# Fitting a minibinder to an FkbM family methyltransferase

The surface this binder covers on a Streptomyces FkbM family methyltransferase centres on the edge of a β-sheet, with hydrophobic side chains on both faces and charged residues around the rim. The 76-residue starting design lays a strand along that edge and a helix across one face.

Target sequence: MEAPVRTLDQLAHEAGLERLTFVKADVEGAELAVLMGSSATLRRHRPTLLLEIERRHLAKYGVDPADVLRHLRGFGYQAHRRWRCRWVPVPRVTDDCRNYLFTA

Starting binder: MITDEDIEEIADKILDIFEEIEEMEEQNSSEEEIAKFLQERLKKFKNYPFIFLLLKEKRGSSFFVVQGKEVRRISD

Predicted complex (target, then binder):
């Protein structure tokens, strides 16, 4: 395989990224693992994150939606959900919403 | 510099793009077709050259890396 799976930190290093402003991740439950492989990137670049967080997918990895939020809040991110054509802050993930925007 | 209003607009547009990708996956579009679609749609983000996107398919692992205007597919 010419381009094996890598962590976000590895991809940013290999690409020589000087600036990263936005990340969309749709990994069907592997979100926390992706974020754990992104620590340097989150600290350095503070990119906005668009994540799909669903309890049913996270359960495959033994992860709760609150674990994802708690991890990101440790980096100073605030969670938002889509509401009537706007992105509004939320205190938690709820089962009626799967798309979340995190800003630092 | 990306403003807060720009961030929300980008998020909305990216959601629309990924909703279309989800439909393409349900119709069994190839990874090549999806990569081409993504590349075409991301050309419209001329003002945001350093957007980095990750995508994983339901049945396998495929990641798309966008740096500037280039889209690269990464498989596991």

Every structure and binding effect here is computed, so however plausible, none has been measured. Each variant is compared with the current lead, initially the starting design. Edited residues belong to the binder, and the residues they contact belong to the target.

## A11L and L15E

Q: In the binder's helix, Ala11 rests against the target's Phe22, Trp87 and Leu101, and Leu15 against Leu50, Trp87 and Asn99. How would you describe the impact of A11L with L15E on binding?

A: Strongly negative, by prediction. No reliable bound arrangement emerges. Leucine may crowd a tight spot, or glutamate may be costly to bury.

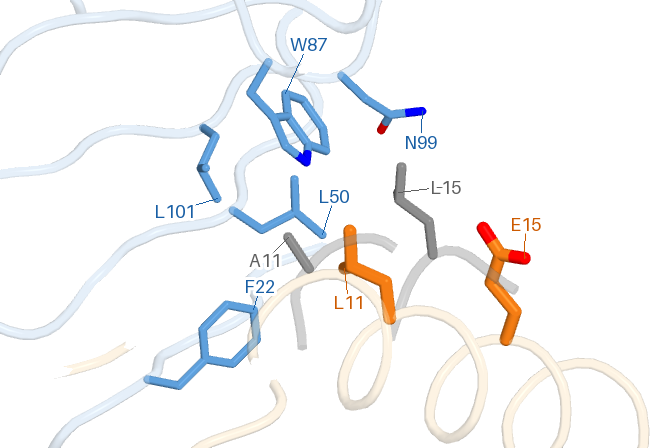
A11L and L15E near Phe22, Leu50 and Trp87, with old side chains gray, new ones orange and target residues blue. In every panel, a dashed line is a polar contact in that particular model; the text counts only contacts that most of the models share.

## I14D and F52R

Q: Helical Ile14 contacts Phe22, Lys24 and Leu50, while strand residue Phe52 sits among Leu8, Leu11, Leu17 and Leu20. Imagine a binder differing only by I14D and F52R. How would its affinity compare?

A: Predicted affinity is far lower, and the model cannot settle on a complex. Both edits put charges into greasy surroundings, where shedding water is probably too expensive.

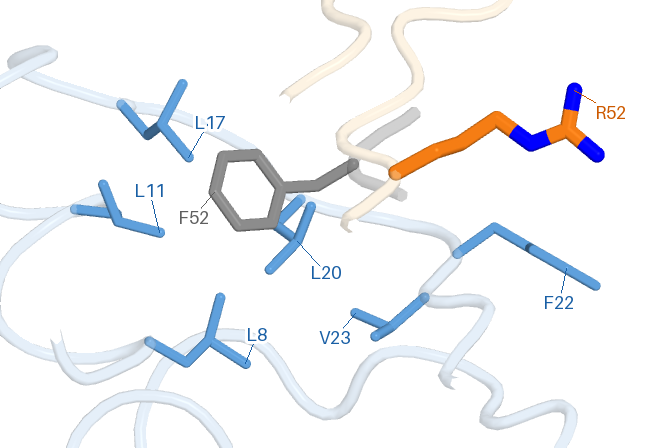
F52R, overlaid on the earlier pose, near Leu8, Leu11, Leu17 and Leu20.

## D12Y and Q67W

Q: Asp12, in the helix, forms a salt bridge with Arg82 and a hydrogen bond with Trp87. Gln67, in the second strand, bonds to Ala15's backbone and touches Leu17. Is the D12Y/Q67W variant likely to gain or lose affinity?

A: It is predicted to lose affinity. Tyr12 lies against Arg82, Cys85 and Trp87 and bonds to target backbone, but Trp67 finds no lasting partner. The new packing apparently fails to repay the lost interactions.

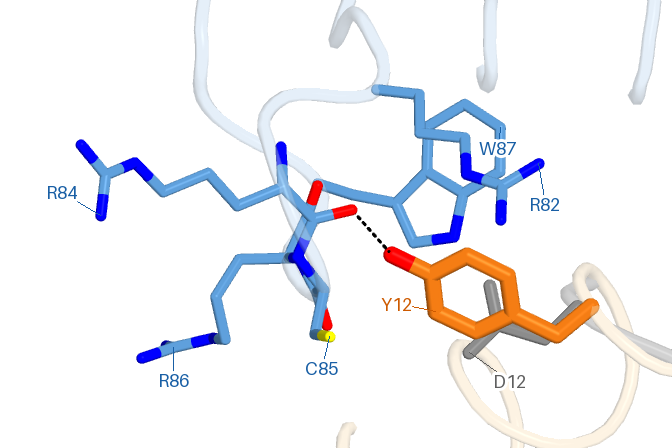
D12Y near Arg82, Cys85 and Trp87.

## A11Q and E22R

Q: Ala11 faces Phe22, Trp87 and Leu101, and Glu22, further along the helix, pairs with Arg98. Is A11Q with E22R better, worse or the same for binding?

A: Far worse in the prediction, with no dependable placement. Like leucine earlier, glutamine may be too large here, though arginine could also repel Arg98.

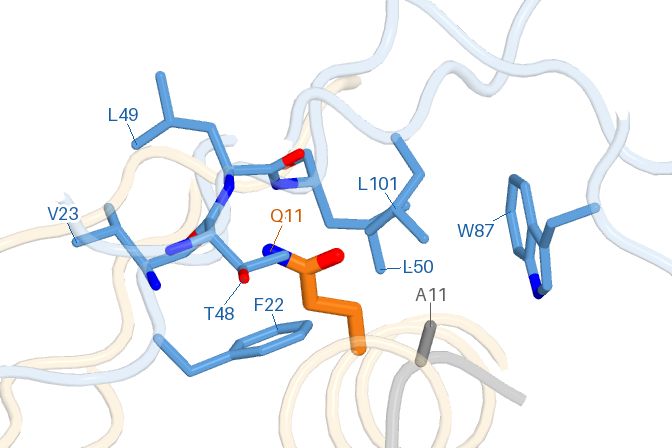
A11Q, overlaid on the earlier pose, near Phe22, Trp87 and Leu101.

## Y48F and P49I

Q: Loop residue Tyr48 and Pro49, which begins the first strand, have no stable target contacts. What impact would Y48F with P49I have?

A: A strongly positive one, as modelled, and this variant becomes the current lead. Phe48 meets the target's Phe22. Ile49 nestles against Leu17, Arg19 and Leu20 and pairs its backbone with Thr21 and Phe22. Proline lacks an amide hydrogen, so replacing it plausibly frees the strand to pair, although neither edit is tested alone.

The binder also repositions, its strand slipping by about one residue. Binder Ile51 now faces the target's leucines, and binder Phe52 faces Lys24.

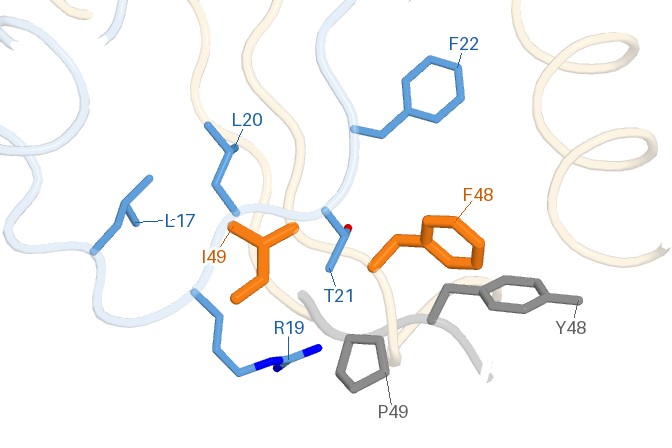
P49I and Y48F near Leu17, Arg19, Thr21 and Phe22, with the old binder overlaid on the new pose.

## I10L and I14Y

Q: Ile10 and Ile14 both touch Phe22 from the helix, and Ile14 also reaches Lys24 and Leu50. With I10L and I14Y, how would affinity compare?

A: It is computed to be much lower. Both residues still touch Phe22, but Tyr14 loses Lys24 and Leu50, and binder Phe48 leaves Phe22. The aromatic ring is probably too bulky for this site.

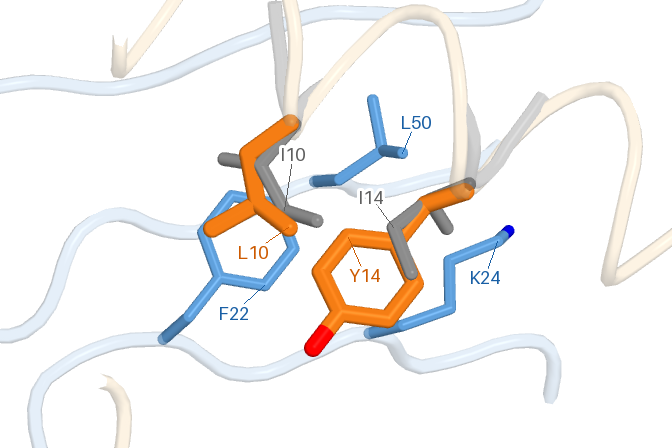
I14Y and I10L near Phe22, Lys24 and Leu50.

## I49W and I51Q

Q: Ile49 contacts Leu17, Arg19 and Leu20, Ile51 contacts Leu11, Leu17 and Leu20, and both pair with the target's edge strand. Would I49W with I51Q gain or lose affinity?

A: A large loss is predicted. The binder moves, leaving Trp49 on Arg19 and Gln51 on Leu17 and Arg19, both without their backbone bonds. A bulky ring and a polar amide seem poor substitutes among these leucines.

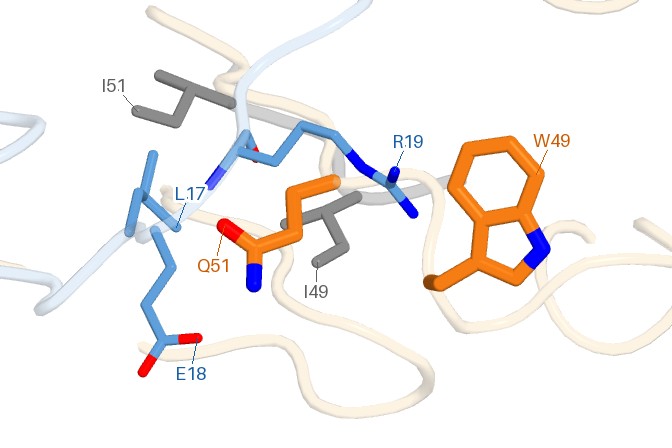
I51Q and I49W near Leu17 and Arg19, with the old binder overlaid on the new pose.

## F63M and R72A

Q: Phe63, in the second strand, covers Val5, Arg6 and Leu11. Arg72, in the third, touches Ala15 and bonds to its backbone. Is F63M with R72A better, worse or the same?

A: Worse, according to the model. Neither replacement holds on to the target, and binder residues 51 and 53 lose Leu11. These outer strands may help seat the first.

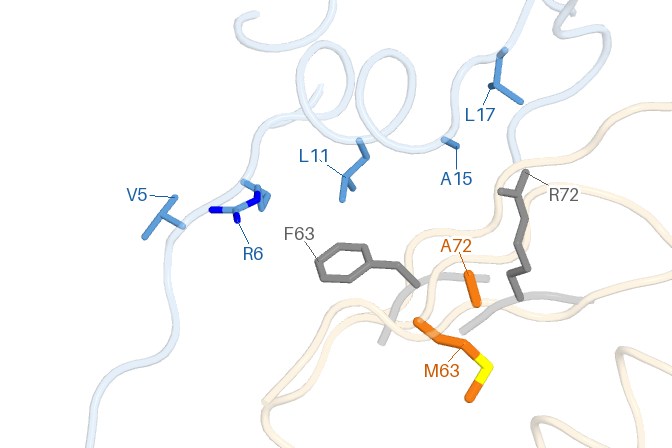
F63M and R72A near Val5, Arg6, Leu11 and Ala15.

## F52W and S61V

Q: Phe52 leans on Lys24, while Ser61, in the second strand, only grazes Pro4 and Val5. How would F52W with S61V affect binding?

A: Negatively, the prediction suggests. Trp52 keeps Lys24 without adding partners, and Val61 makes no lasting contact. Binder residues 51 and 53 lose Leu11, perhaps because added bulk nudges the strand.

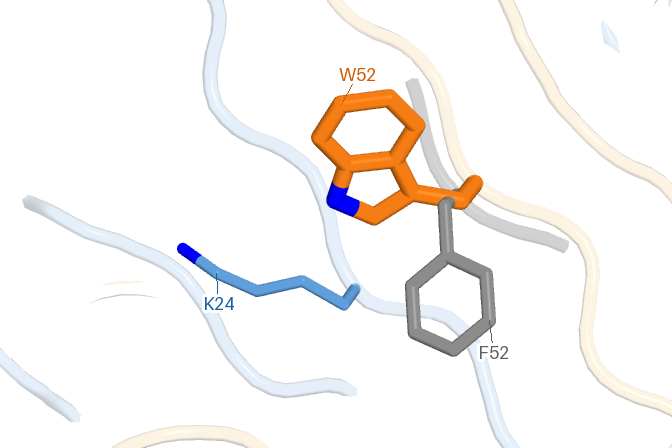
F52W beside Lys24.

## E22Q and L53K

Q: Glu22 pairs with Arg98 but lies near the acidic Asp26 and Glu52. Leu53 contacts Leu8, Leu11, Ala25 and Val34 and shares backbone bonds with Lys24 and Asp26. Imagine making E22Q and L53K. How would affinity compare?

A: Predicted affinity is roughly unchanged, and the current lead stays. In a shifted pose, Gln22 is disengaged and Lys53 keeps only the Asp26 backbone pairing. Relief from charge repulsion and new bonds from binder Asn47 to Thr21 may offset the losses.

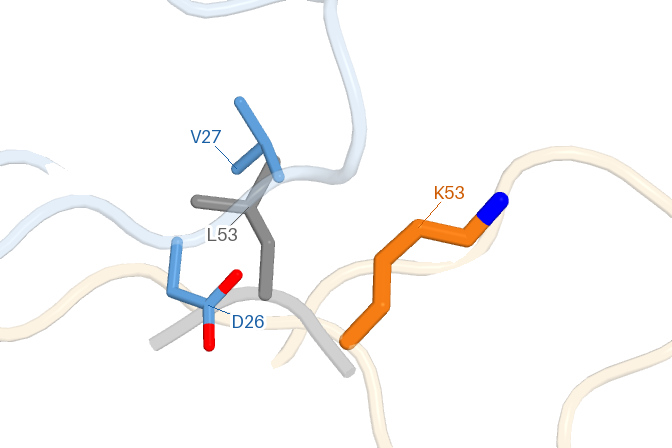
L53K near Asp26 and Val27, with the old binder overlaid on the new pose.

## F18M and F52S

Q: Phe18 in the helix and Phe52 in the strand both lie against Lys24. Is F18M with F52S likely to gain or lose affinity?

A: The model expects a loss. The pose changes, with Met18 touching Lys24 and Asp26 and Ser52 just brushing Asp26 and Val27. The two rings probably cover the lysine's hydrocarbon stem more effectively.

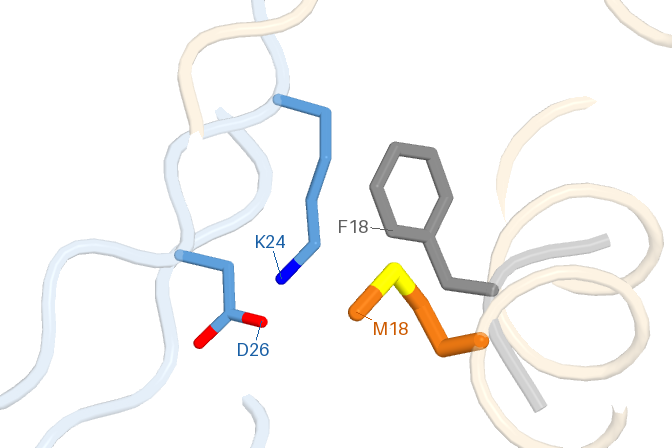
F18M near Lys24 and Asp26.

## L53P and L54P

Q: Leu53 joins hydrophobic packing to backbone bonds with Lys24 and Asp26, while Leu54 only skims Asp26. Is L53P with L54P better, worse or the same?

A: Predicted to be worse. The binder shifts, Pro53 touches Asp26 and Glu28 without backbone pairing, and Pro54 has no regular partner. Prolines likely interrupt the strand.

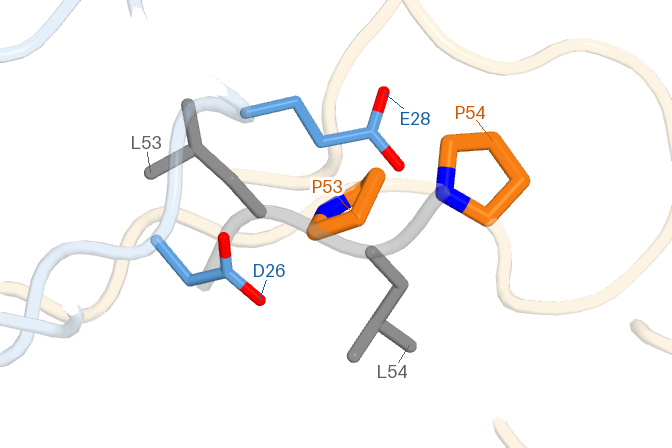
L53P and L54P near Asp26 and Glu28, with the old binder overlaid on the new pose.

## I7E and E8R

Q: Early in the helix, Ile7 lightly touches Thr48, Leu101 and Thr103, while Glu8 pairs with Arg86 and rests on Trp87. What is the impact of I7E with E8R?

A: Negative, as computed. Glu7 gains a hydrogen bond to Thr48 and Arg8 retains Trp87, but the salt bridge disappears. A positive charge probably suits this arginine-rich rim poorly.

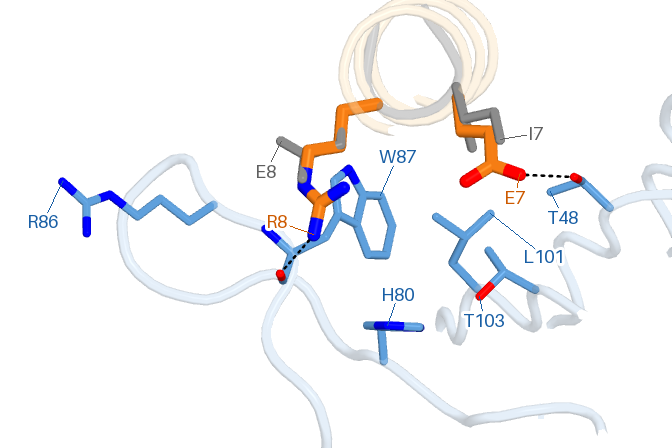
E8R and I7E near Thr48, Arg86 and Trp87.

## L53P and L55S

Q: Leu53 packs among Leu8, Leu11, Ala25 and Val34, Leu55 touches Pro4 and Val27, and both pair with Asp26's backbone. How would affinity compare with L53P and L55S?

A: Lower, by prediction. The binder is displaced, Pro53 again meets Asp26 and Glu28, and Ser55 loses touch. Lysine at 53 preserves a backbone pairing that proline does not, which may help explain their different outcomes.

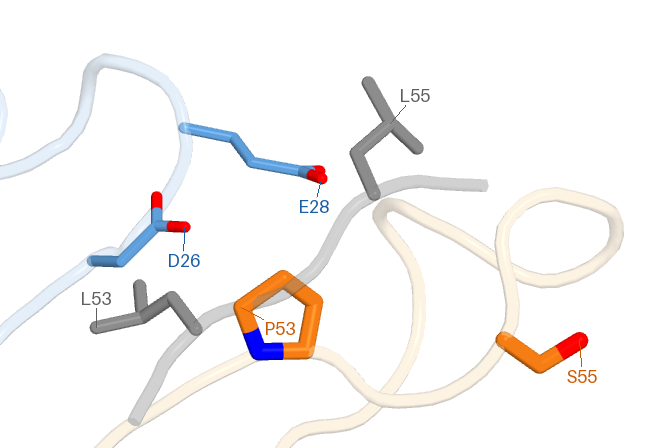
L53P and L55S near Asp26 and Glu28, with the old binder overlaid on the new pose.

## I14D and L55R

Q: Ile14 sits against Phe22, Lys24 and Leu50, and Leu55 against Pro4 and Val27. Would I14D with L55R gain or lose affinity?

A: It is expected to lose a great deal, and no convincing complex forms. Burying aspartate is again a suspect, though arginine may contribute.

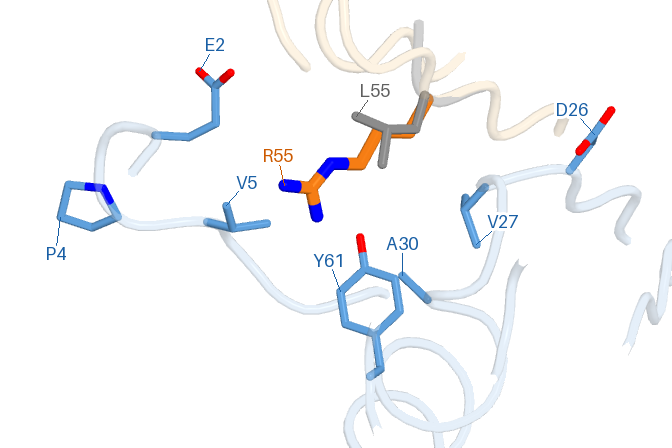
L55R near Pro4, Asp26 and Val27.

## I49L and F63Y

Q: Ile49 lies against Leu17, Arg19 and Leu20, and Phe63 against Val5, Arg6 and Leu11. Is I49L with F63Y better, worse or the same?

A: Far worse in the model, despite the similar chemistry. Leu49 keeps Arg19 and its Thr21 bonds but loses both leucines and the Phe22 pairing. Tyr63 keeps only Leu11. Isoleucine's strand-favoring β-branch may matter, or the added hydroxyl may fit badly.

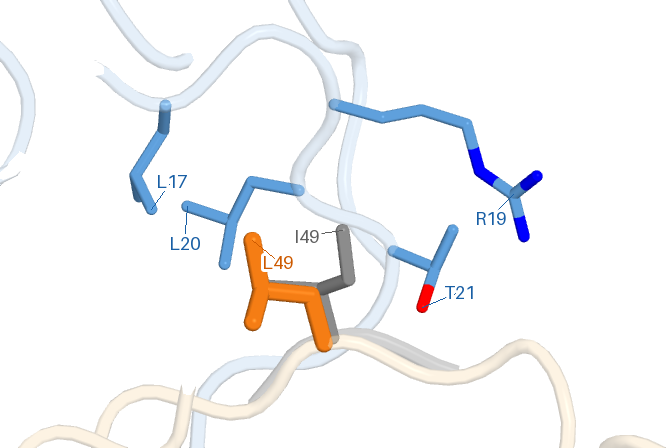
I49L near Leu17, Arg19, Leu20 and Thr21.

## I14D and I51Q

Q: Ile14 contacts Phe22, Lys24 and Leu50 on one face of the sheet, and Ile51 contacts Leu11, Leu17 and Leu20 on the other. How would I14D with I51Q affect binding?

A: Very negatively, as predicted, with no trustworthy binding arrangement. Polar groups probably spoil hydrophobic packing on both faces.

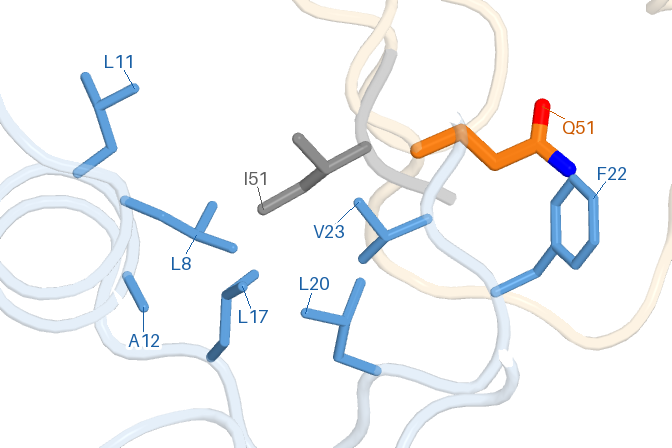
I51Q near Leu11, Leu17 and Leu20.

## F52Y and L55K

Q: Phe52 covers Lys24, while Leu55 touches Pro4 and Val27 and pairs with Asp26. Imagine making F52Y and L55K. How would affinity compare?

A: Modelled affinity is lower. The binder settles differently, with Tyr52 on Asp26 and Lys55 on Glu28, and binder Ile49 loses its Thr21 pairing. The more polar side chains may draw the strand out of position.

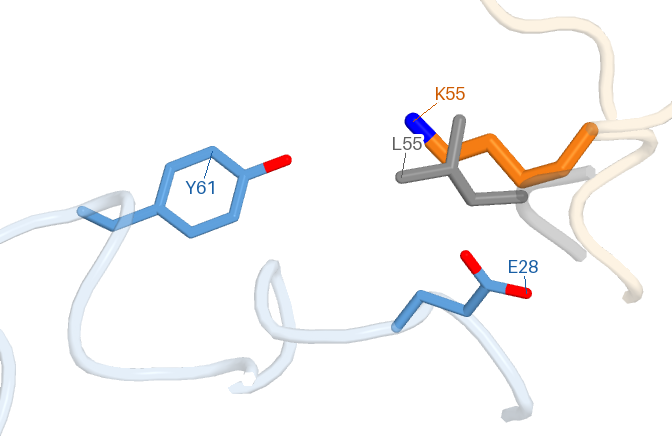
L55K near Glu28 and Tyr61, with the old binder overlaid on the new pose.

## I14V and L15T

Q: Ile14 touches Phe22, Lys24 and Leu50, and Leu15 touches Leu50, Trp87 and Asn99. Is I14V with L15T likely to gain or lose affinity?

A: It is predicted to gain, and becomes the current lead. Val14 keeps the same partners, while Thr15 only brushes those of leucine. Smaller side chains might seat the helix more comfortably, but the contacts do not explain the gain.

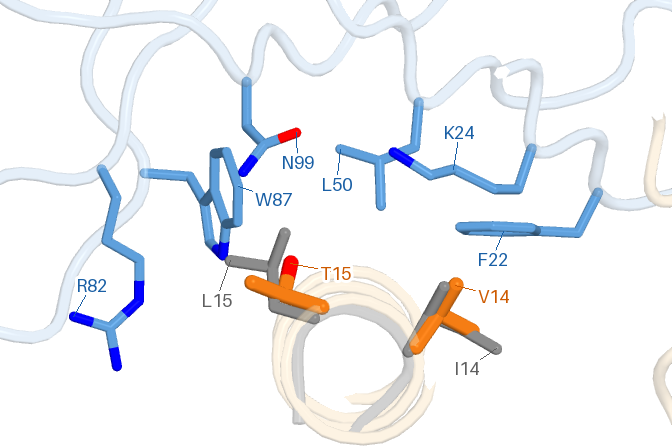
I14V and L15T near Phe22, Lys24, Leu50 and Trp87.

## What this target wants

The best design carries Y48F, P49I, I14V and L15T. Its interface is modelled with confidence, and its predicted binding is far better than the starting design's.

Final binder: MITDEDIEEIADKVTDIFEEIEEMEEQNSSEEEIAKFLQERLKKFKNFIFIFLLLKEKRGSSFFVVQGKEVRRISD

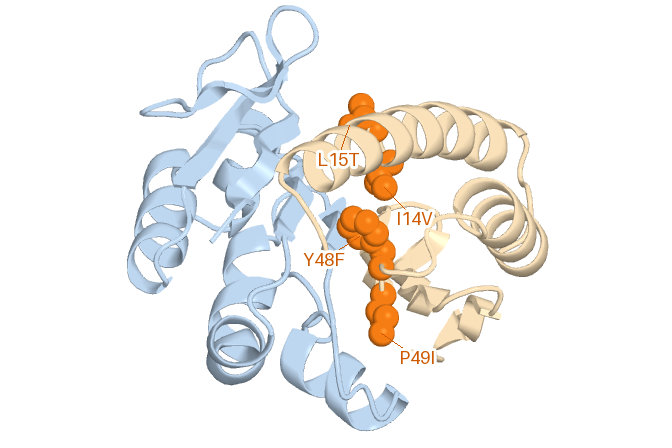
The final complex, with the target pale blue, the binder pale orange and changed side chains as orange spheres.

The predictions favor an unbroken binder strand, pairing through positions 49, 51, 53 and 55 with the target's edge from Thr21 to Asp26. They favor isoleucine at 49 and 51 against the target's leucine cluster, and phenylalanine at 48, 50 and 52 over Phe22 and Lys24. Leucines at 53 and 55 extend the packing, although lysine at 53 is tolerated alongside E22Q. Binder Phe63 and Arg72 support the flank.

In the binder's helix, the predictions favor a small residue at 11, a compact hydrophobic one at 14, threonine at 15 alongside that valine, and acids at 8 and 12 facing the target's Arg86 and Arg82. They disfavor proline in the pairing strand, charge or bulk at 11 and 14, and polar groups at 51. Because edits come in pairs, each single-position preference remains an inference.